Nanobody replacements against holo-[acyl-carrier-protein] synthase

A histidine on a β-strand, with two phenylalanines and a glutamate nearby, marked this site on the holo-[acyl-carrier-protein] synthase of Blochmanniella pennsylvanica. Every structure, gain, loss and neutral result described here was computed rather than measured.

Target sequence: MIHGIGIDIVDIRKIKKIITHSGDKLATRILSKSEWKIYKNKKHPVHFLAKRFAAKEAVSKAFGTGINQGVTFNQIEIFNDKLGKPMLHLFSCTALLANKLSLKKMHITLSDTNSYACAFVILER

Starting nanobody: QLQLVESGGGLVQAGGSMRLSCAASRNIDNDYVGWHRQAPGKQRELVAKIRGEDIEYADSVKGRFTISRDNTKNTVYLQMNSLKVEDTAVYYCAASRPSEFLTYWGQGTQVTVSS

Predicted structure:
Amino acid sequence: MIHGIGIDIVDIRKIKKIITHSGDKLATRILSKSEWKIYKNKKHPVHFLAKRFAAKEAVSKAFGTGINQGVTFNQIEIFNDKLGKPMLHLFSCTALLANKLSLKKMHITLSDTNSYACAFVILER
Amino acid sequence: QLQLVESGGGLVQAGGSMRLSCAASRNIDNDYVGWHRQAPGKQRELVAKIRGEDIEYADSVKGRFTISRDNTKNTVYLQMNSLKVEDTAVYYCAASRPSEFLTYWGQGTQVTVSS
Repeated sequence: MIHGIGIDIVDIRKIKKIITHSGDKLATRILSKSEWKIYKNKKHPVHFLAKRFAAKEAVSKAFGTGINQGVTFNQIEIFNDKLGKPMLHLFSCTALLANKLSLKKMHITLSDTNSYACAFVILER
Repeated sequence: QLQLVESGGGLVQAGGSMRLSCAASRNIDNDYVGWHRQAPGKQRELVAKIRGEDIEYADSVKGRFTISRDNTKNTVYLQMNSLKVEDTAVYYCAASRPSEFLTYWGQGTQVTVSS
């Protein structure tokens, strides 16, 4: 049974402007520890951050309304398996929310162009 | 379903060492796998967890405990050195599978540190 779906589209140029203006402040706020290590070593960190931001926004939309106290984007971790398939882990308050909602599985896909990053998420109950 | 079986617990003198093993019934390459412990009358607490190169330890065990994995055996280890009486607890293996919300737990293994 589908609990919710979420989609988000991010303008990569806006992410580039944020990094230019504020350095890595956005990244430190939204990335997990594992994602931060990848971000710091990426050849294309702006695209990486844009995809992660889109993914975490899509996850939030799929949960539904309102971020609960203590739920933050750094509690959502996206990584790729050996075949390049995007996968998710949830931590802390975000994992507790998923358990409270009796969620079983998440599905995610990502796509990007030179200008935009897009993410689509389905949450199964 | 993922099943986790702990082994290696027992009685050890303070200052001693012990190695716990957690064997998984399925591939755990992309899972967070870790150890939690519960002393009598206390809440279960995280001791250490690992996924790939990402390792985290509780402050109380840093420098004394080492988590590692052997992916060819689907097994995660906890090497416990310089053991203290306060390390006495039931130690549980836990795994969080990617894109699943359920945490899988082992049955636990008793570690008793005598002074």

Residues are numbered sequentially along each chain, without an antibody scheme. At the start, the binder's CDR1 lay over that histidine, target His89, while CDR2 faced target Ser34 and Glu77, and CDR3 ran along the strands bearing target Leu88 and Met106. Each variant was made from, and compared with, the best design so far, called the working design.

With p.Tyr32Asn in CDR1, computed binding went down. The tyrosine had hydrogen-bonded to target Glu77 and rested against Glu77, His89 and Phe91. The variant could not be placed reliably, but asparagine was probably too small to cover that patch. Tyrosine stayed.

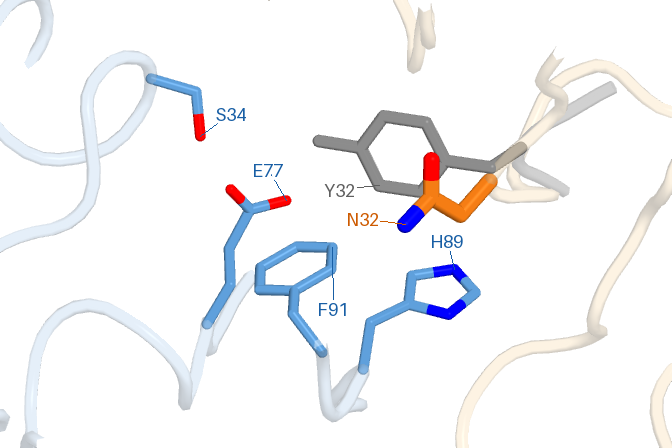
Binder p.Tyr32Asn, with the old side chain gray, the new one orange, and target Ser34, Glu77, His89 and Phe91 blue. Dashes in these pictures mark polar contacts in a single prediction; the text follows the consensus of the predictions, so the two can differ.

A variant combining p.Glu53Ala, p.Ser96Asn, p.Glu100Arg and p.Phe101Arg was predicted to bind more weakly and was dropped. The first three positions had only grazed the target, whereas binder Phe101 in CDR3 had nestled among target Leu90, Ala98, Leu103, Lys104, Lys105 and Met106. Arginines may have suited this greasy, lysine-edged pocket poorly, though no dependable structure emerged and no replacement was tested separately.

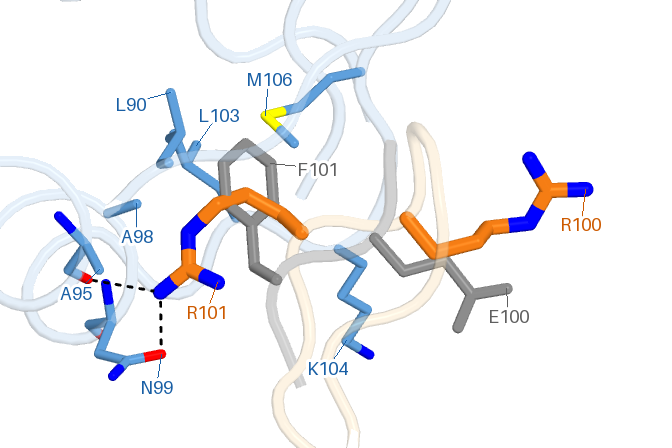
Binder p.Phe101Arg and p.Glu100Arg beside target Leu90, Ala98, Leu103, Lys104 and Met106.

The CDR2 replacement p.Asp54Phe sent computed binding up by a large margin. Aspartate had held its negative charge close to that of target Glu77; phenylalanine instead lay against Lys33, Ser34 and Lys37 on a target helix. Binder Glu56 also gained a salt bridge to target Lys33, although binder Phe101 lost its backbone hydrogen bond to target Lys104. Relief of repulsion and added packing probably both helped. This became the working design.

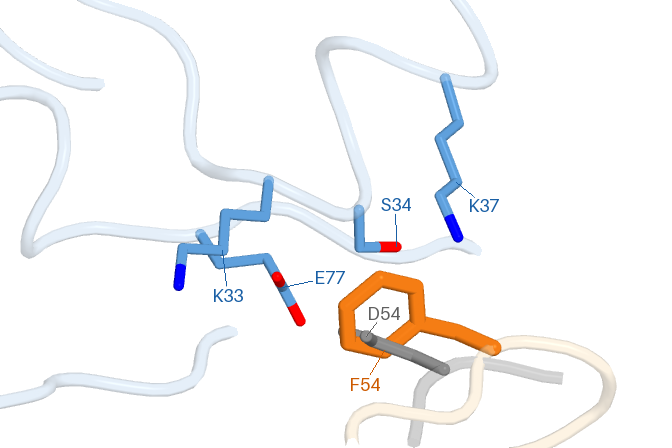
Binder p.Asp54Phe with target Lys33, Ser34, Lys37 and Glu77.

Together, p.Tyr32Phe, p.Phe54Ser, p.Pro98Gly and p.Ser99Asp left computed binding about level. The nanobody shifted, with Phe32 meeting target Phe79 and His89 while positions 54, 98 and 99 kept little or no contact. Binder Arg51 lost its bonds to target Ser34 and Glu77, but framework residues His36 and Gln43 reached target Ser92 and Cys93, respectively. The new contacts may have offset the losses. The variant was not adopted.

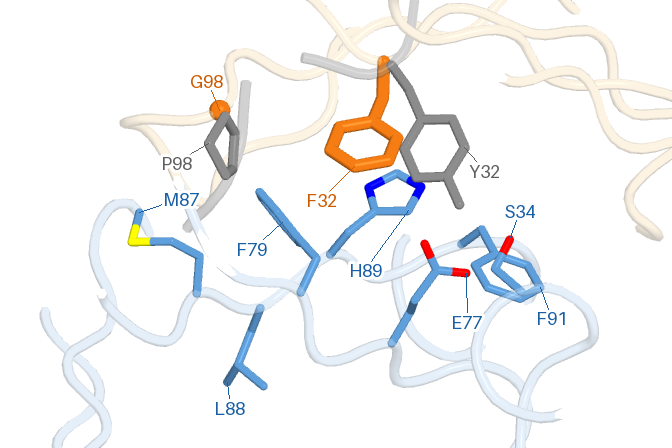
Binder p.Tyr32Phe and p.Pro98Gly near target Glu77, Phe79, Met87, His89 and Phe91.

The p.Tyr32Met variant was far inferior by the score and was discarded. No trustworthy placement was found for it. Methionine is hydrophobic but flexible, and presumably could not stand in for a flat ring against target His89 and Phe91; it also had no hydrogen-bond donor for target Glu77.

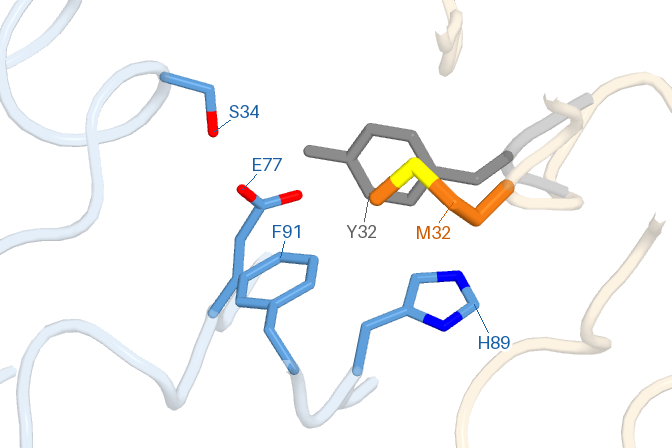
Binder p.Tyr32Met with target Ser34, Glu77, His89 and Phe91.

Reversing a CDR2 charge with p.Glu56Lys brought computed binding down. Glutamate had leaned on target Lys33 and formed a salt bridge with it, whereas lysine put two positive charges close together. Trading attraction for repulsion was the likely cause, and binder Glu56 was retained.

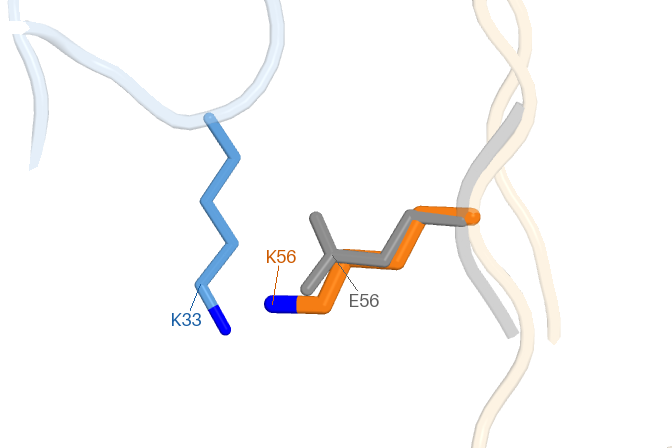
Binder p.Glu56Lys beside target Lys33.

In CDR3, p.Ser99Thr made no clear difference to predicted binding. Serine had made backbone-to-backbone hydrogen bonds with target Leu88 and Met106, plus a further bond to the Leu88 backbone. The branched threonine rested on target Met87 instead. These contacts did not explain why losing the bonds cost so little. The working design kept serine.

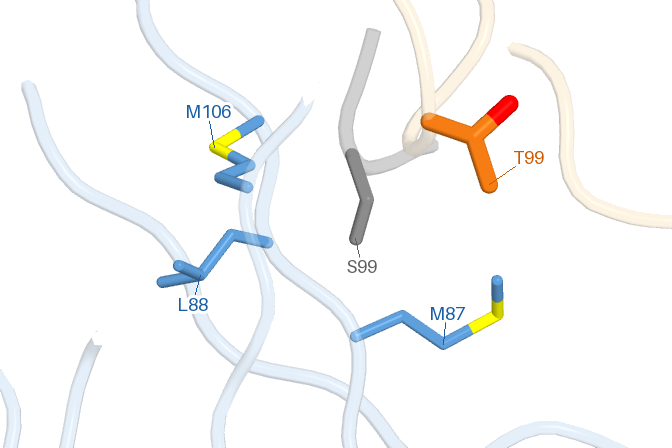
Binder p.Ser99Thr with target Met87, Leu88 and Met106.

Carrying p.Tyr32His, p.Lys49Arg, p.Arg51Leu and p.Phe101Asn, the next variant was predicted to bind far more weakly. Binder Lys49 had only brushed target Phe91, but Tyr32 and Arg51 had both bonded to target Glu77, and Phe101 had occupied the pocket by target Leu103. Leucine could not form the salt bridge, and asparagine offered little nonpolar surface. The rejected variant had no reliable pose, and the loss could not be assigned to one replacement.

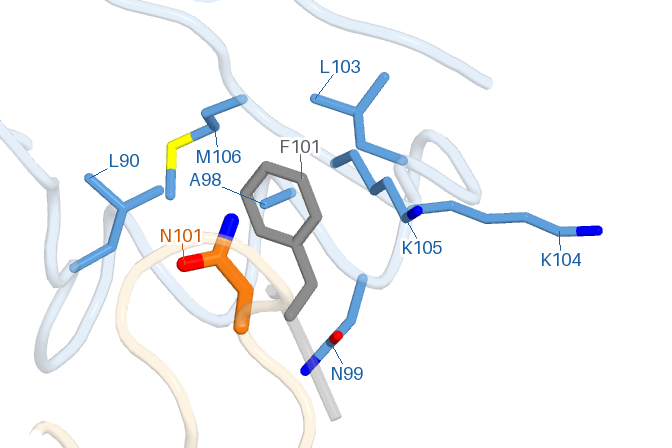
Binder p.Phe101Asn, laid onto the earlier design's pose, with target Leu90, Ala98, Leu103, Lys104 and Met106.

With p.Phe101Val in CDR3, the nanobody was predicted to bind far more tightly. Valine kept contact with target Ala98, Leu103, Lys104 and Met106, gave up Leu90 and Lys105, and added Asn99. The backbone hydrogen bond to target Lys104 also returned. A compact hydrophobic side chain may have filled the pocket while letting the main chain settle more comfortably. Val101 joined Phe54 in the working design.

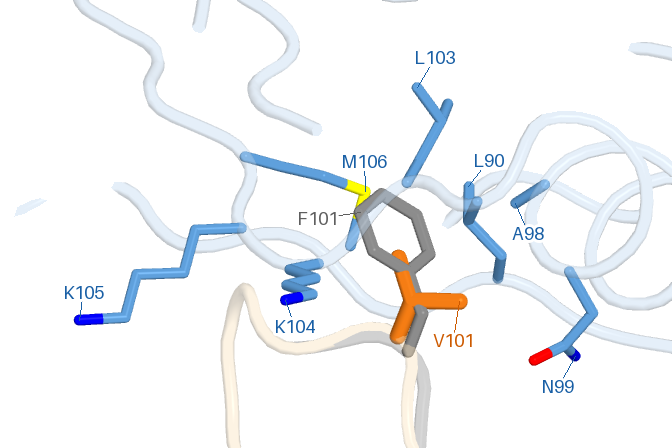
Binder p.Phe101Val among target Leu90, Ala98, Asn99, Leu103, Lys104, Lys105 and Met106.

At the same position, p.Val101Ala was inferior by the score. Alanine still touched target Leu103 and Lys104 and kept the backbone bond, but no longer reached target Ala98, Asn99 or Met106. A new hydrogen bond from binder Ser99 to the backbone of target Met106 apparently did not repay the lost packing, so valine remained.

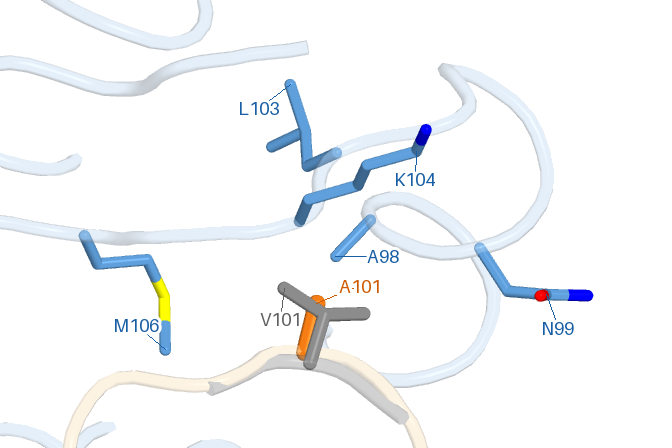
Binder p.Val101Ala with target Ala98, Asn99, Leu103, Lys104 and Met106.

After p.Tyr32Gly, p.Arg51Ala, p.Arg97Pro and p.Pro98Asn, computed binding went down sharply. Binder positions 32 and 97 had no lasting contact, Ala51 kept target Phe79 but lost the bonds to Ser34 and Glu77, and Asn98 held only target Met87. The nanobody moved, its Lys49 pairing with target Glu77 and its Phe54 sliding from target Lys33 and Lys37 to Glu35 and Ile38. That rearrangement seemingly could not compensate for the thinned centre of the interface, and the set was dropped.

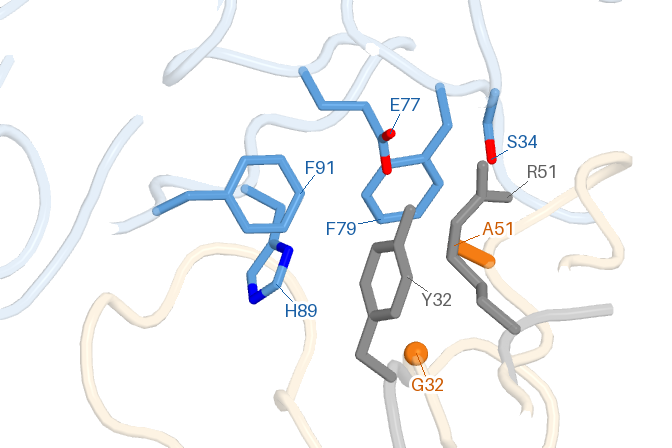
Binder p.Arg51Ala and p.Tyr32Gly with target Ser34, Glu77, Phe79, His89 and Phe91.

The combination of p.Glu56Trp, p.Arg97Asn, p.Ser99Tyr and p.Val101Ile was far inferior by the score and was not kept. It removed the acidic partner of target Lys33 and added bulk where CDR3 had bonded to the backbones of target Leu88, Lys104 and Met106. Lost attraction or crowding could have been responsible, but without a credible complex or separate tests both remained conjecture.

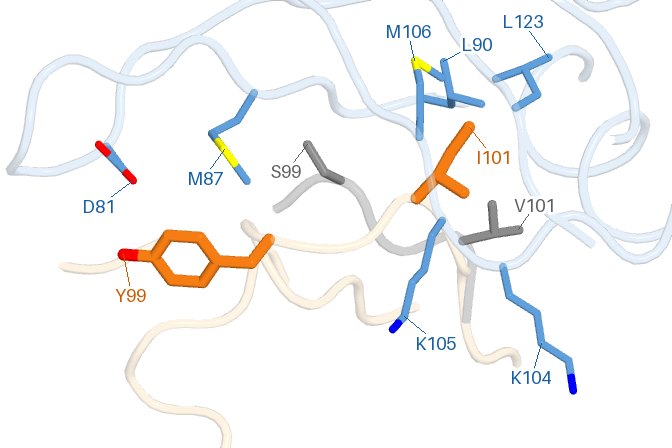
Binder p.Val101Ile and p.Ser99Tyr near target Met87, Leu90, Lys104, Lys105 and Met106.

The p.Tyr32Trp variant was predicted to bind about as tightly as the working design, which stayed unchanged. Tryptophan reproduced tyrosine's hydrogen bond to target Glu77 and its packing against Glu77, His89 and Phe91, suggesting that either large, hydrogen-donating ring would serve. Binder Phe54 exchanged target Lys33 for Ile38, and binder Arg51 lost its bond to target Ser34.

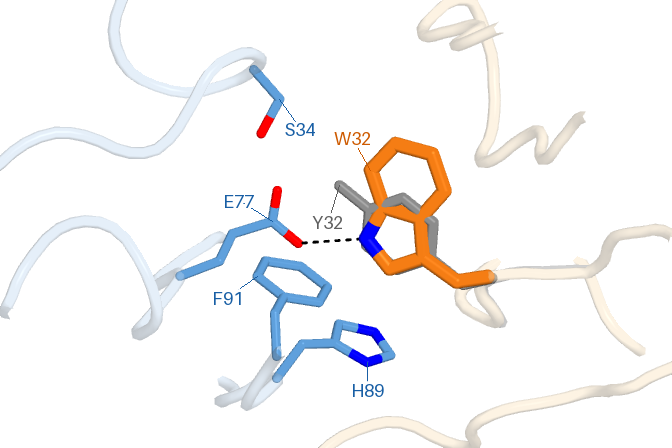
Binder p.Tyr32Trp beside target Ser34, Glu77, His89 and Phe91.

When p.Tyr32Ala, p.Ile55His, p.Arg97Glu and p.Pro98Leu were combined, computed binding went far down, and none was carried forward. Binder Ile55 and Arg97 had been peripheral, but Tyr32 and Pro98 had both pressed against target His89, with the proline also covering Phe79 and Met87. Disturbing both central residues was a plausible cause, although the variant's placement was too uncertain to check.

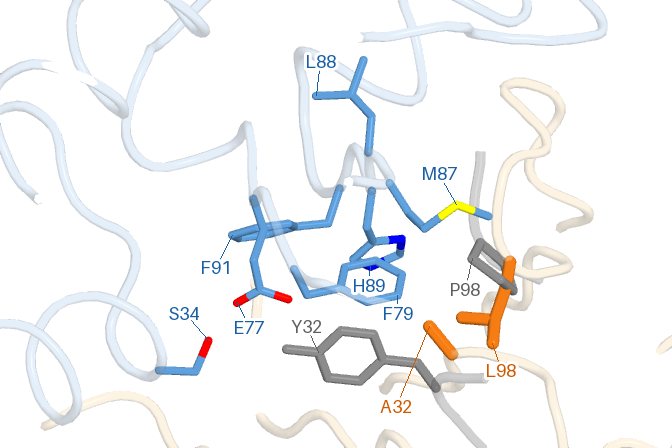
Binder p.Pro98Leu and p.Tyr32Ala with target Glu77, Phe79, Met87, His89 and Phe91.

On its own, p.Pro98Asn gave a nanobody predicted to bind more weakly. Asparagine preserved contact with target Phe79 and Met87 but lost His89. Proline's nonpolar ring probably matched this surface better than a polar amide did, and it stayed in the working design.

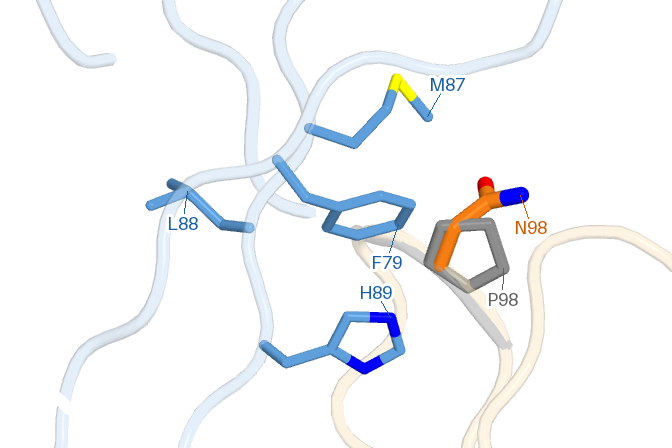
Binder p.Pro98Asn near target Phe79, Met87, Leu88 and His89.

A variant bearing p.Tyr32Trp, p.Ser96Ile, p.Ser99Asn and p.Leu102Gly was superior by the score and became the working design. Binder Ile96 lay against target His89 and Phe91, where serine had merely skimmed His89. Binder Trp32 and Asn99 kept their predecessors' contacts, and Gly102 lightly touched the target's Asn99. Binder Phe54 gained target Ile38, both it and Glu56 lost packing against target Lys33, and Arg51 lost its bond to target Ser34. Since tryptophan alone had been neutral, extra hydrophobic cover from isoleucine was an appealing explanation, but no variant isolated it.

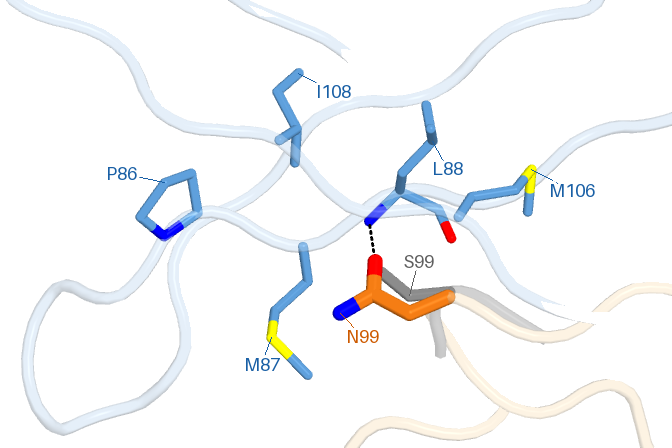
Binder p.Ser99Asn with target Pro86, Met87, Leu88, Met106 and Ile108.

In that background, p.Trp32Asn took computed binding down. Asparagine lost the hydrogen bond to target Glu77 and scarcely reached His89 and Phe91, and binder Pro98 also came off target His89. Binder Asn30 and Asn99 picked up target Met87 and Arg51 regained target Ser34, apparently too little to make up for the missing ring. Tryptophan was retained.

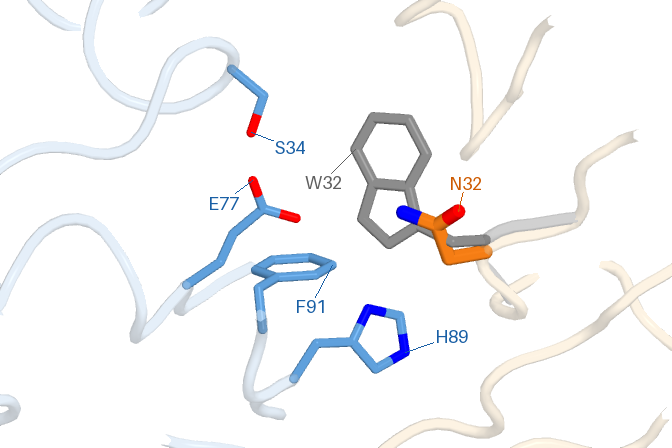
Binder p.Trp32Asn with target Ser34, Glu77, His89 and Phe91.

The best design overall carried p.Tyr32Trp, p.Asp54Phe, p.Ser96Ile, p.Ser99Asn, p.Phe101Val and p.Leu102Gly. It was predicted to bind far more tightly than the starting nanobody, and its interface was modelled with confidence.

Final nanobody: QLQLVESGGGLVQAGGSMRLSCAASRNIDNDWVGWHRQAPGKQRELVAKIRGEFIEYADSVKGRFTISRDNTKNTVYLQMNSLKVEDTAVYYCAAIRPNEVGTYWGQGTQVTVSS

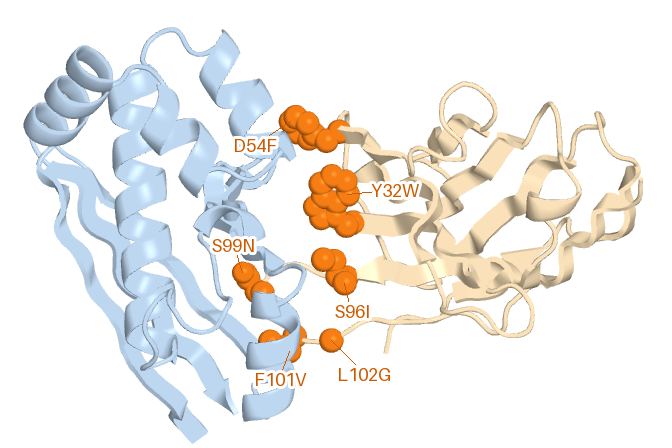
The whole final complex, with the target pale blue, the binder pale orange and side chains differing from the start as orange spheres.

At the centre of the site, the predictions favored covering target His89 and Phe91 with a large aromatic at binder position 32, either tyrosine or tryptophan, both of which also bonded to target Glu77. Asparagine and methionine fared worse there, and phenylalanine was seen only in a shifted, multiply changed variant. Proline was preferred to asparagine at binder position 98. Binder Ile96 beside the target's rings and Arg51 paired with target Glu77 belonged to the best arrangement, though neither was tested alone.

At the edges, the predictions favored phenylalanine over aspartate at binder position 54, glutamate at 56 opposite target Lys33, and a medium-sized hydrophobic residue at 101, where valine surpassed both phenylalanine and alanine. Binder position 99 accepted serine, threonine or, alongside other replacements, asparagine. They argued against like charges near target Glu77 or Lys33, an underfilled pocket beside target Met106, and loss of the aromatic ring over target His89.